# Side-chain changes in a nanobody directed at a Deinococcus SH3 protein

The surface that the nanobody covered in the models was made of β-strands and neighbouring loops, where alanines, threonines and prolines lay among a few larger polar and charged side chains. It belonged to the ligand-binding protein SH3 from Deinococcus. Every structure and binding outcome described here was computed, and none was measured.

Target sequence: MKRFLMLAVLLSTAAQAATGVMTSNVNLRRTASASGIVLTVIPKGTSLTVACTGSWCRTTYKGQSGYVAKSLVRMQTATTSLSTPPQPAQRAEVVYANCTAAKAAGAAPIMRGQPGYRPKLDRDNDGVACE

Starting nanobody: QVQLVESGGGMVQPGGSLRLSCAASGFTIYEYDMAWVRRAPGKGPEWVSTIFAFTSITYYADSVKGRFTISRDNAKNTLYLQMNSLKPEDTALYYCARGNPSYGFFSGRAYDYWGQGTQVTVSS

Modelled complex:
Amino acid sequence: MKRFLMLAVLLSTAAQAATGVMTSNVNLRRTASASGIVLTVIPKGTSLTVACTGSWCRTTYKGQSGYVAKSLVRMQTATTSLSTPPQPAQRAEVVYANCTAAKAAGAAPIMRGQPGYRPKLDRDNDGVACE
Amino acid sequence: QVQLVESGGGMVQPGGSLRLSCAASGFTIYEYDMAWVRRAPGKGPEWVSTIFAFTSITYYADSVKGRFTISRDNAKNTLYLQMNSLKPEDTALYYCARGNPSYGFFSGRAYDYWGQGTQVTVSS
């Protein structure tokens, strides 16, 4: 018997994480809606870790979590590059060069399993990087 | 008073399935990021999955994508983790955690309240 679970329950759309740059001054909203309460404005050019799906991205700016319109975010991912050799499509990855970059993006400290965690950033190997 | 109570852990064979529940009280789970975090014996915490506040958007660790599904029932104020195709490396104490909106969802400080955990053991 086919289960509706396979068709209907997949309405929970998985987000894709990336480093994103605000292409304008962008409203950070409490809910993922154009009518959502504006919590603050993120300046143009701000680089943040975002998790996007549909028309909205979840992010955190200066200690405040909320949603920004995806159309106002430019993604910086390895899969957006003009790669010369053809490769199977890969999911966008979040890579921080160092803990300073991770902190600037609002991601630190980073728990193992979270986007941007790498053992190199976890010097005491306790499962939490960039403490 | 905020409380999170996990249940549904147990012993299963590799390839088996379990569904974990986290009954929340003292707050409305729809209004917070909610997460599952696990701790294997002798290891630090590992983030597993998050469902975001005010939406149905979910996110998963690479180690569980395609096998685990996070969901919630707002009427029951309960968070779930459906775990399929379980492997021995999924053996851990599984915690339900509430997101703190003052920190990024990728931050290890992102969680202000935790349950006591429910044990999942995957072995032959």

Residues were numbered sequentially along each chain, without an antibody numbering scheme. Each mutant was made from the best design so far, called the current lead.

1. The change G104P replaced a glycine in the binder's CDR3. Gly104 had no assignable contacts, since the starting design could not be placed reliably on the target. Relative to that design, G104P made the nanobody a far better predicted binder, and the mutant became the current lead. Pro104 rested against target Thr60. Proline restricts a backbone that glycine leaves flexible, so it may have held the loop in a shape suited to the target.

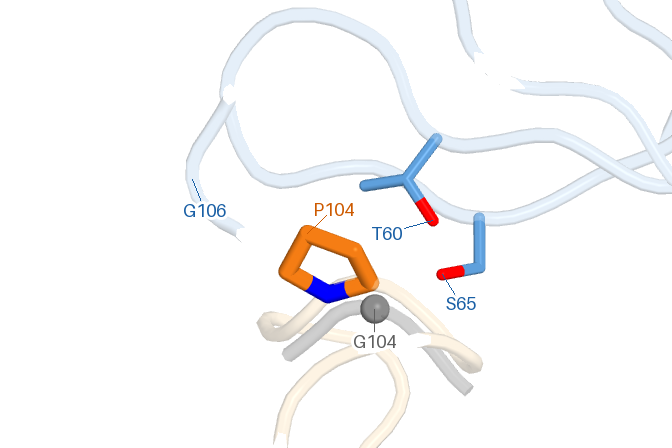
G104P is shown with the old residue in gray, the new one in orange, and target Thr60, Ser65 and Gly106 in blue. Dashes in these pictures mark polar contacts in a single prediction; the discussion ignores those that don't recur across predictions.

2. R109W put tryptophan in place of CDR3 Arg109, which lay against target Pro109. When it was introduced, predicted binding was weakened, and the lead was kept. Trp109 still met that proline, but binder Ser107 lost its contact with target Ala107. Binder Tyr59 gained a contact with target Gln16, and binder Phe105 a backbone hydrogen bond to target Gln114. The bulky ring may have shifted the loop at a cost these gains did not repay.

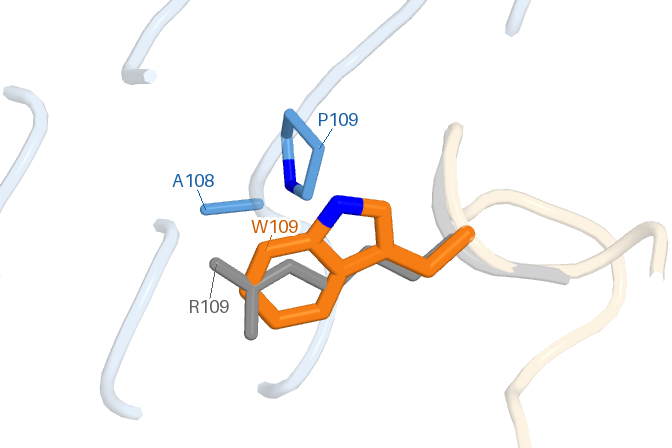
R109W is shown beside target Ala108 and Pro109.

3. Y59N replaced CDR2 Tyr59, which touched target Ala15, Ala17 and Pro115. Recognition was predicted to deteriorate sharply, and the change was discarded. The mutant had no dependable placement on the target. A short, polar amide was probably unable to cover this nonpolar patch.

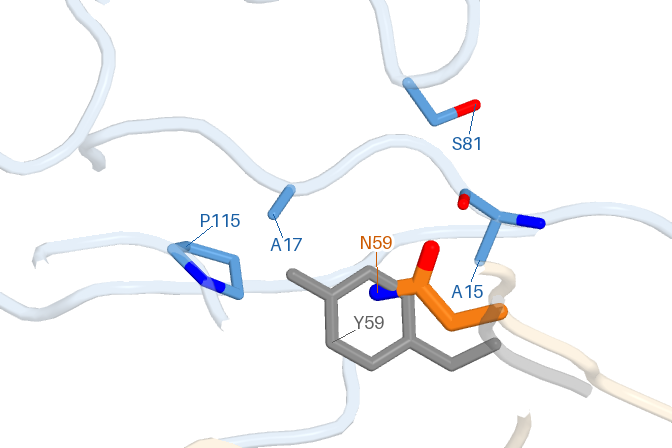
Y59N is shown with target Ala15, Ala17, Ser81 and Pro115.

4. S102N enlarged CDR3 Ser102, which only grazed target Gly63. The change made the nanobody a poorer predicted binder than the current lead and was not retained. Asn102 grazed the same glycine, so the contacts did not explain the loss.

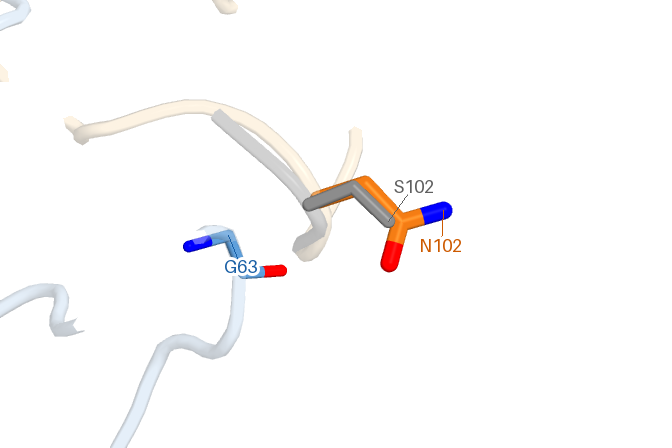
S102N is shown beside target Gly63.

5. D33Y exchanged CDR1 Asp33, which formed a salt bridge with target Arg58, for tyrosine. With this change, predicted binding was greatly weakened, and the aspartate was kept. No reliable complex emerged, plausibly because a large neutral ring could not replace the charge pairing.

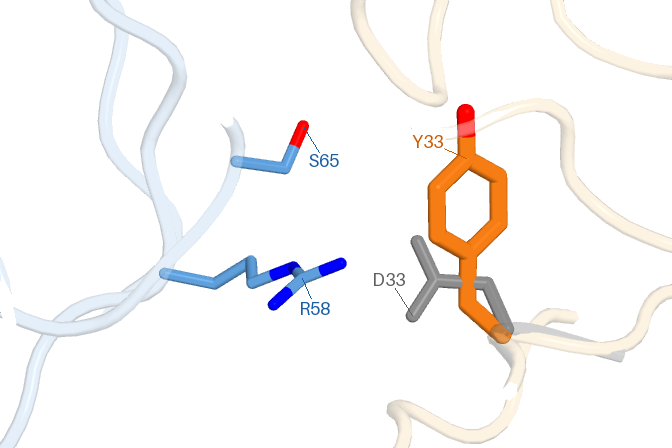
The D33Y mutant is laid onto the earlier design's pose, with target Arg58 and Ser65.

6. F52L substituted leucine for CDR2 Phe52, which sat against target Ala51 and Arg58. Modelled recognition deteriorated severely, and the lead stood. The nanobody's position on the target became uncertain. A flat ring can lie along an arginine side chain, and branched leucine probably could not reproduce that fit.

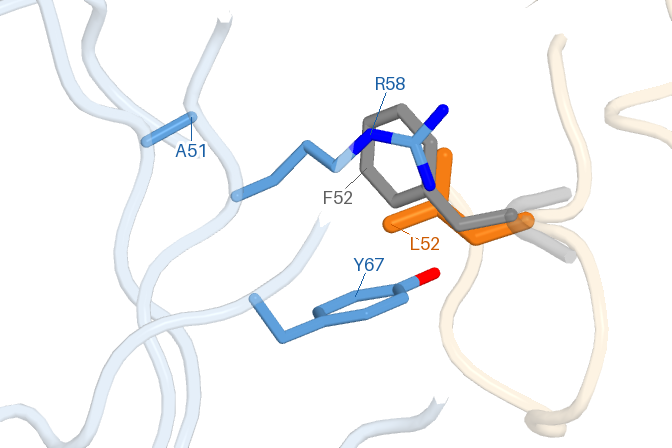
F52L is shown with target Ala51, Arg58 and Tyr67.

7. F54D placed an acid at CDR2 Phe54, which contacted Arg30 and Thr31 in a target loop. Relative to the current lead, the mutant was a far poorer predicted binder and was set aside. It had no well-defined binding position. Although an arginine was nearby, the site seemed to favor a broad packing surface over a small opposite charge.

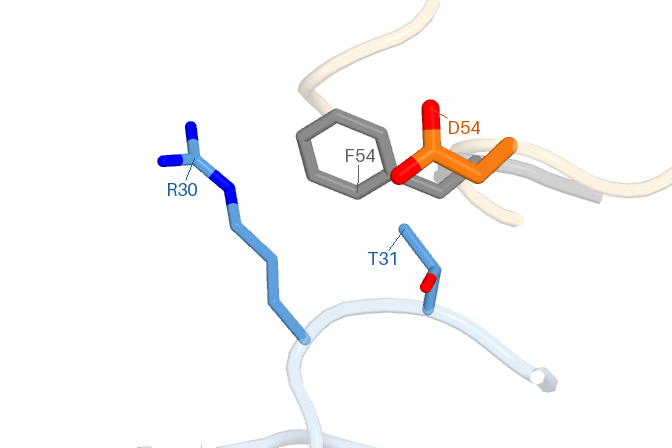
F54D is shown beside target Arg30 and Thr31.

8. D33R reversed the charge of CDR1 Asp33, the salt-bridge partner of target Arg58. When it was introduced, computed binding was much weakened, and the change was dropped. The mutant could not be positioned with confidence. Two arginines would be expected to repel, but the similar result with neutral tyrosine suggested a shared cause, such as loss of the acid or added bulk.

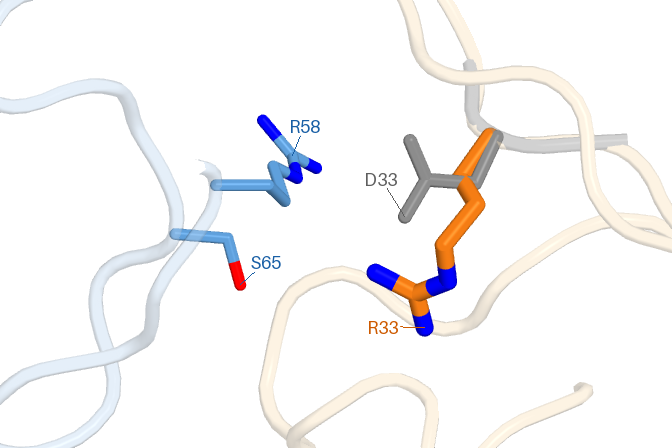
The D33R mutant is laid onto the earlier design's pose, with target Arg58 and Ser65.

9. P104L replaced CDR3 Pro104, which rested on target Thr60. Predicted recognition deteriorated greatly, and proline was retained. Leu104 reached target Gly106 and Ala107 as well as Thr60, and binder Tyr59 gained target Gln16, while binder Phe105 lost target Val50. Since both glycine and leucine fared far worse than proline, backbone shape probably mattered more here than the extent of contact.

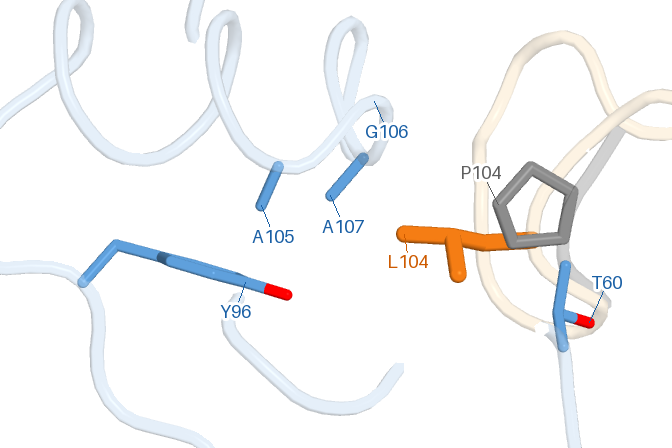
P104L is shown with target Thr60, Tyr96, Ala105, Gly106 and Ala107.

10. F52Y added a hydroxyl to CDR2 Phe52, the ring lying against target Ala51 and Arg58. This made the nanobody a much poorer predicted binder, and the lead was unchanged. No trustworthy arrangement of the two proteins was found. Aromatic character alone appeared insufficient, perhaps because the site had neither room nor a partner for the hydroxyl.

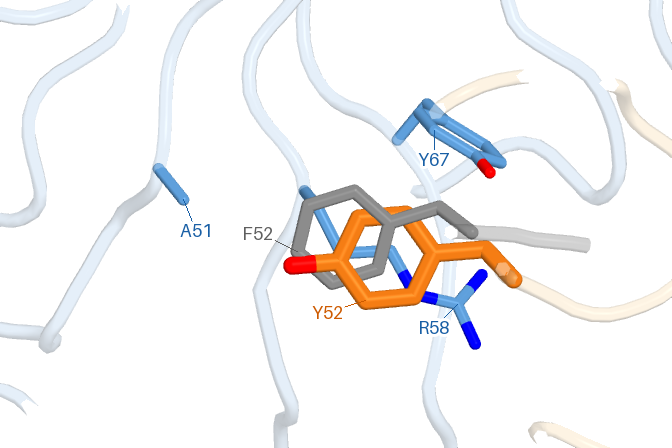
F52Y is shown with target Ala51, Arg58 and Tyr67.

11. T55S removed a methyl group from CDR2 Thr55, which touched target Ala32 and Tyr67 and hydrogen-bonded to the latter. When it was introduced, predicted binding was improved, and the mutant became the current lead. Ser55 kept both the bond and the packing with target Tyr67 but no longer touched Ala32. The hydroxyl was probably the useful part, and the methyl may have crowded the target loop.

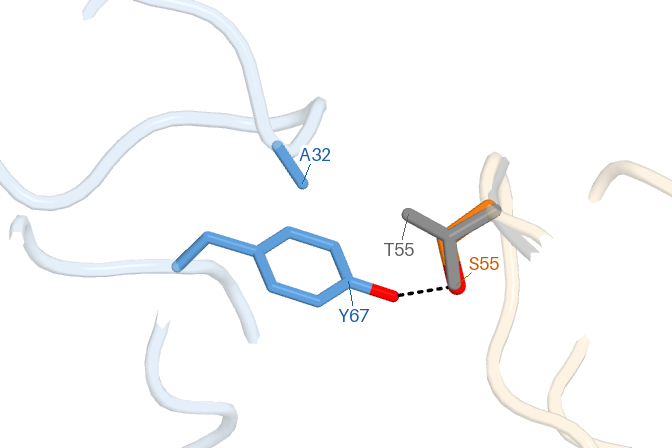
T55S is shown beside target Ala32 and Tyr67.

12. I57V shortened CDR2 Ile57, which contacted target Thr53 and Tyr67. Recognition was predicted to deteriorate, so isoleucine stayed. Val57 touched only target Thr53, suggesting that the extra carbon was needed to reach the tyrosine.

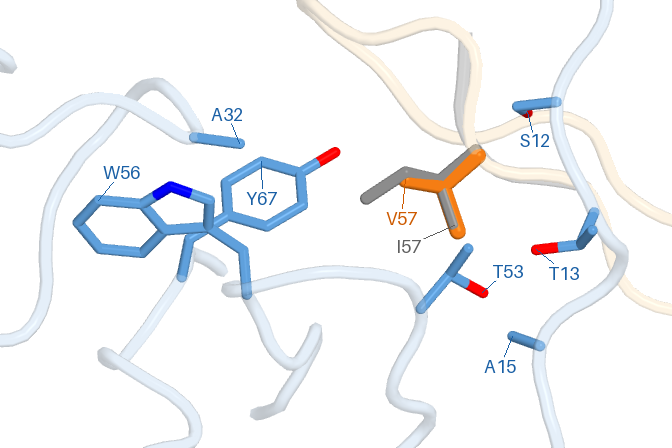
I57V is shown among target residues including Thr53, Trp56 and Tyr67.

13. S107Y enlarged CDR3 Ser107, which lay against target Ala107 and made a backbone hydrogen bond to target Gln114. Relative to the current lead, the mutant was a far poorer predicted binder and was discarded. Tyr107 spread across target Ala107, Ala108 and Pro109, but the backbone bonds from binder residues 107 and 108 to target Gln114 were both lost. The ring probably pushed the loop out of position.

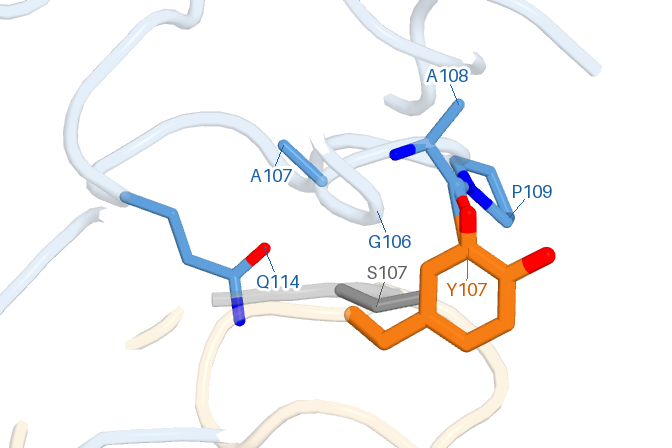
S107Y is shown with target Gly106, Ala107, Ala108, Pro109 and Gln114.

14. F52M put methionine in place of CDR2 Phe52, which contacted target Ala51 and Arg58. With this change, modelled binding was greatly weakened, and phenylalanine was kept. Met52 touched only target Arg58, and binder Phe105 lost target Val50, although binder Tyr59 gained target Gln16. Together with the leucine and tyrosine mutants, this pointed to a site closely fitted to an unsubstituted phenyl ring.

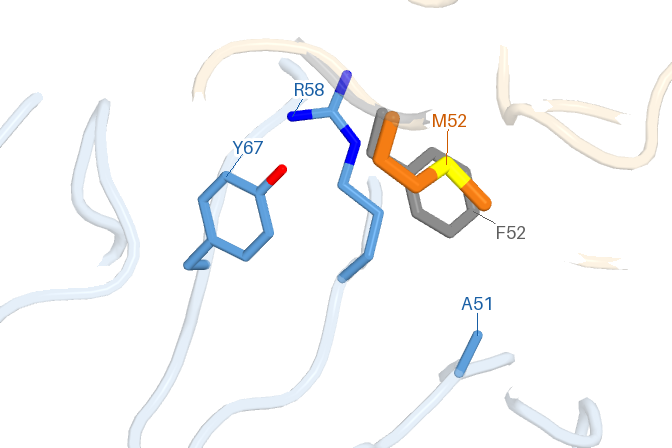
F52M is shown with target Ala51, Arg58 and Tyr67.

15. F106I replaced CDR3 Phe106, which lay among target Thr49, Ala107 and Pro115. Computed recognition deteriorated sharply, and the lead stood. Ile106 touched the same residues, so the contacts alone did not account for the result. A branched side chain may have filled the space less well than a ring.

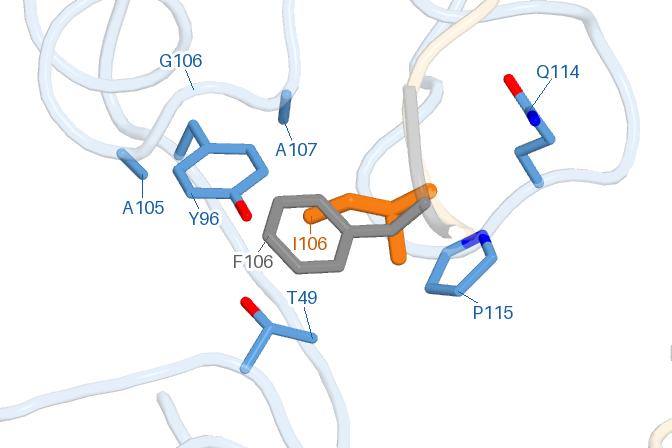
F106I is shown among target residues including Thr49, Ala107 and Pro115.

16. Y59M altered CDR2 Tyr59, which in the current lead touched target Ala17 and Pro115. The change gave a roughly equivalent predicted binder and was not carried forward. Met59 contacted target Ala15, Ala51 and Pro115. Set beside the asparagine mutant, this suggested that the position needed a sizeable, largely nonpolar side chain, though not necessarily a ring.

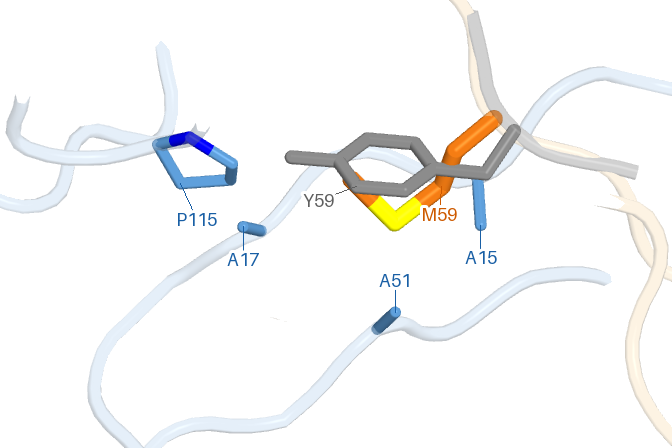
Y59M is shown with target Ala15, Ala17, Ala51 and Pro115.

17. T58D placed an acid at CDR2 Thr58, whose backbone hydrogen-bonded to that of target Ala15. When it was introduced, predicted binding was left essentially unchanged, and the lead kept its threonine. Asp58 made the same bond, which presumably depended little on the side chain.

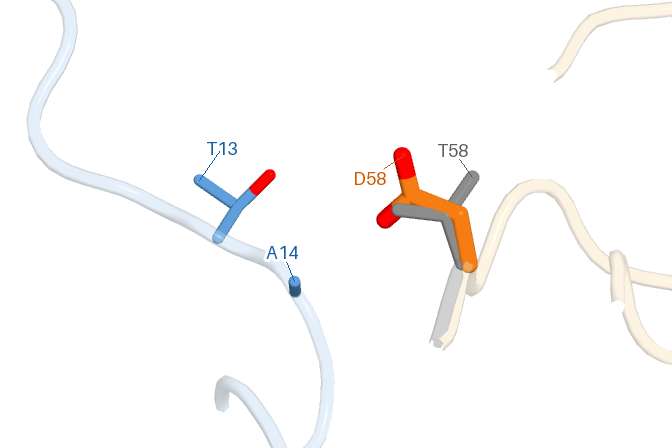
T58D is shown beside target Thr13 and Ala14.

18. F105I replaced CDR3 Phe105, which rested on target Val50, Ala51 and Arg58. Recognition was predicted to deteriorate greatly, and the change was dropped. Ile105 touched target Thr49, Val50 and Arg58, and both it and binder Tyr103 made backbone hydrogen bonds to target Thr60. Binder Pro104 traded target Thr60 for Gly106, and binder Phe106 traded target Ala107 for Ala51. Without the ring, the loop apparently settled into a less favorable arrangement despite its new bonds.

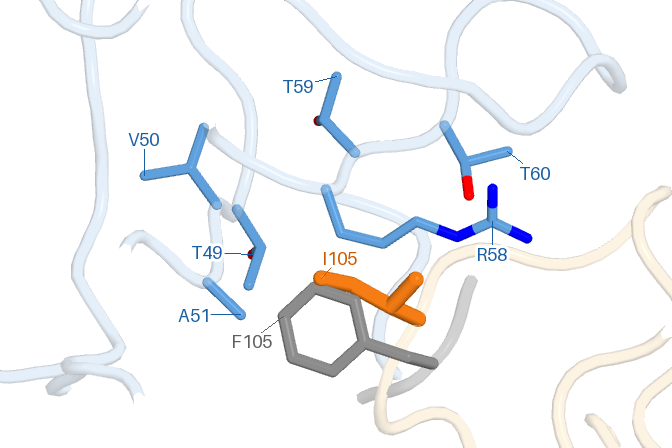
F105I is shown among target residues including Thr49, Val50, Ala51, Arg58 and Thr60.

The best design overall carried G104P and T55S. It was predicted to bind far better than the starting nanobody, and its interface was modelled with confidence.

Final nanobody: QVQLVESGGGMVQPGGSLRLSCAASGFTIYEYDMAWVRRAPGKGPEWVSTIFAFSSITYYADSVKGRFTISRDNAKNTLYLQMNSLKPEDTALYYCARGNPSYPFFSGRAYDYWGQGTQVTVSS

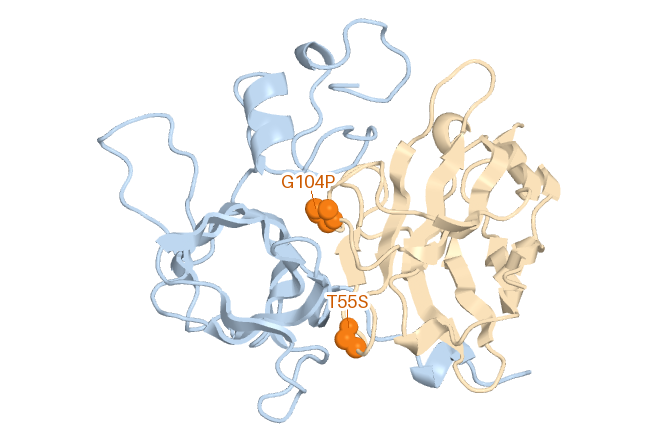
The whole final complex is shown with the target in pale blue, the binder in pale orange, and the side chains that differ from the start as orange spheres.

The predictions favored a binder that surrounded target Arg58 with an acid at position 33 and phenylalanines at 52 and 105. In CDR3 they also favored proline at 104, phenylalanine at 106 and a small residue at 107 that preserved the backbone bonds to target Gln114. In CDR2 they favored phenylalanine at 54, serine at 55 and isoleucine at 57, the last two meeting target Tyr67. Binder position 59 accepted tyrosine or methionine, and position 58, which bonded through its backbone, accepted threonine or aspartate. The binder's framework residues Val37, Pro45 and Trp47 contacted target Met111 but were never varied.

The models argued against removing the acid, altering the interface phenylalanines even conservatively, putting short polar side chains at 54 or 59, and adding bulk at 102, 107 or 109. Extra contacts were no guarantee of better predicted binding, and this target appeared to favor closely fitting side chains on a CDR3 that held its shape.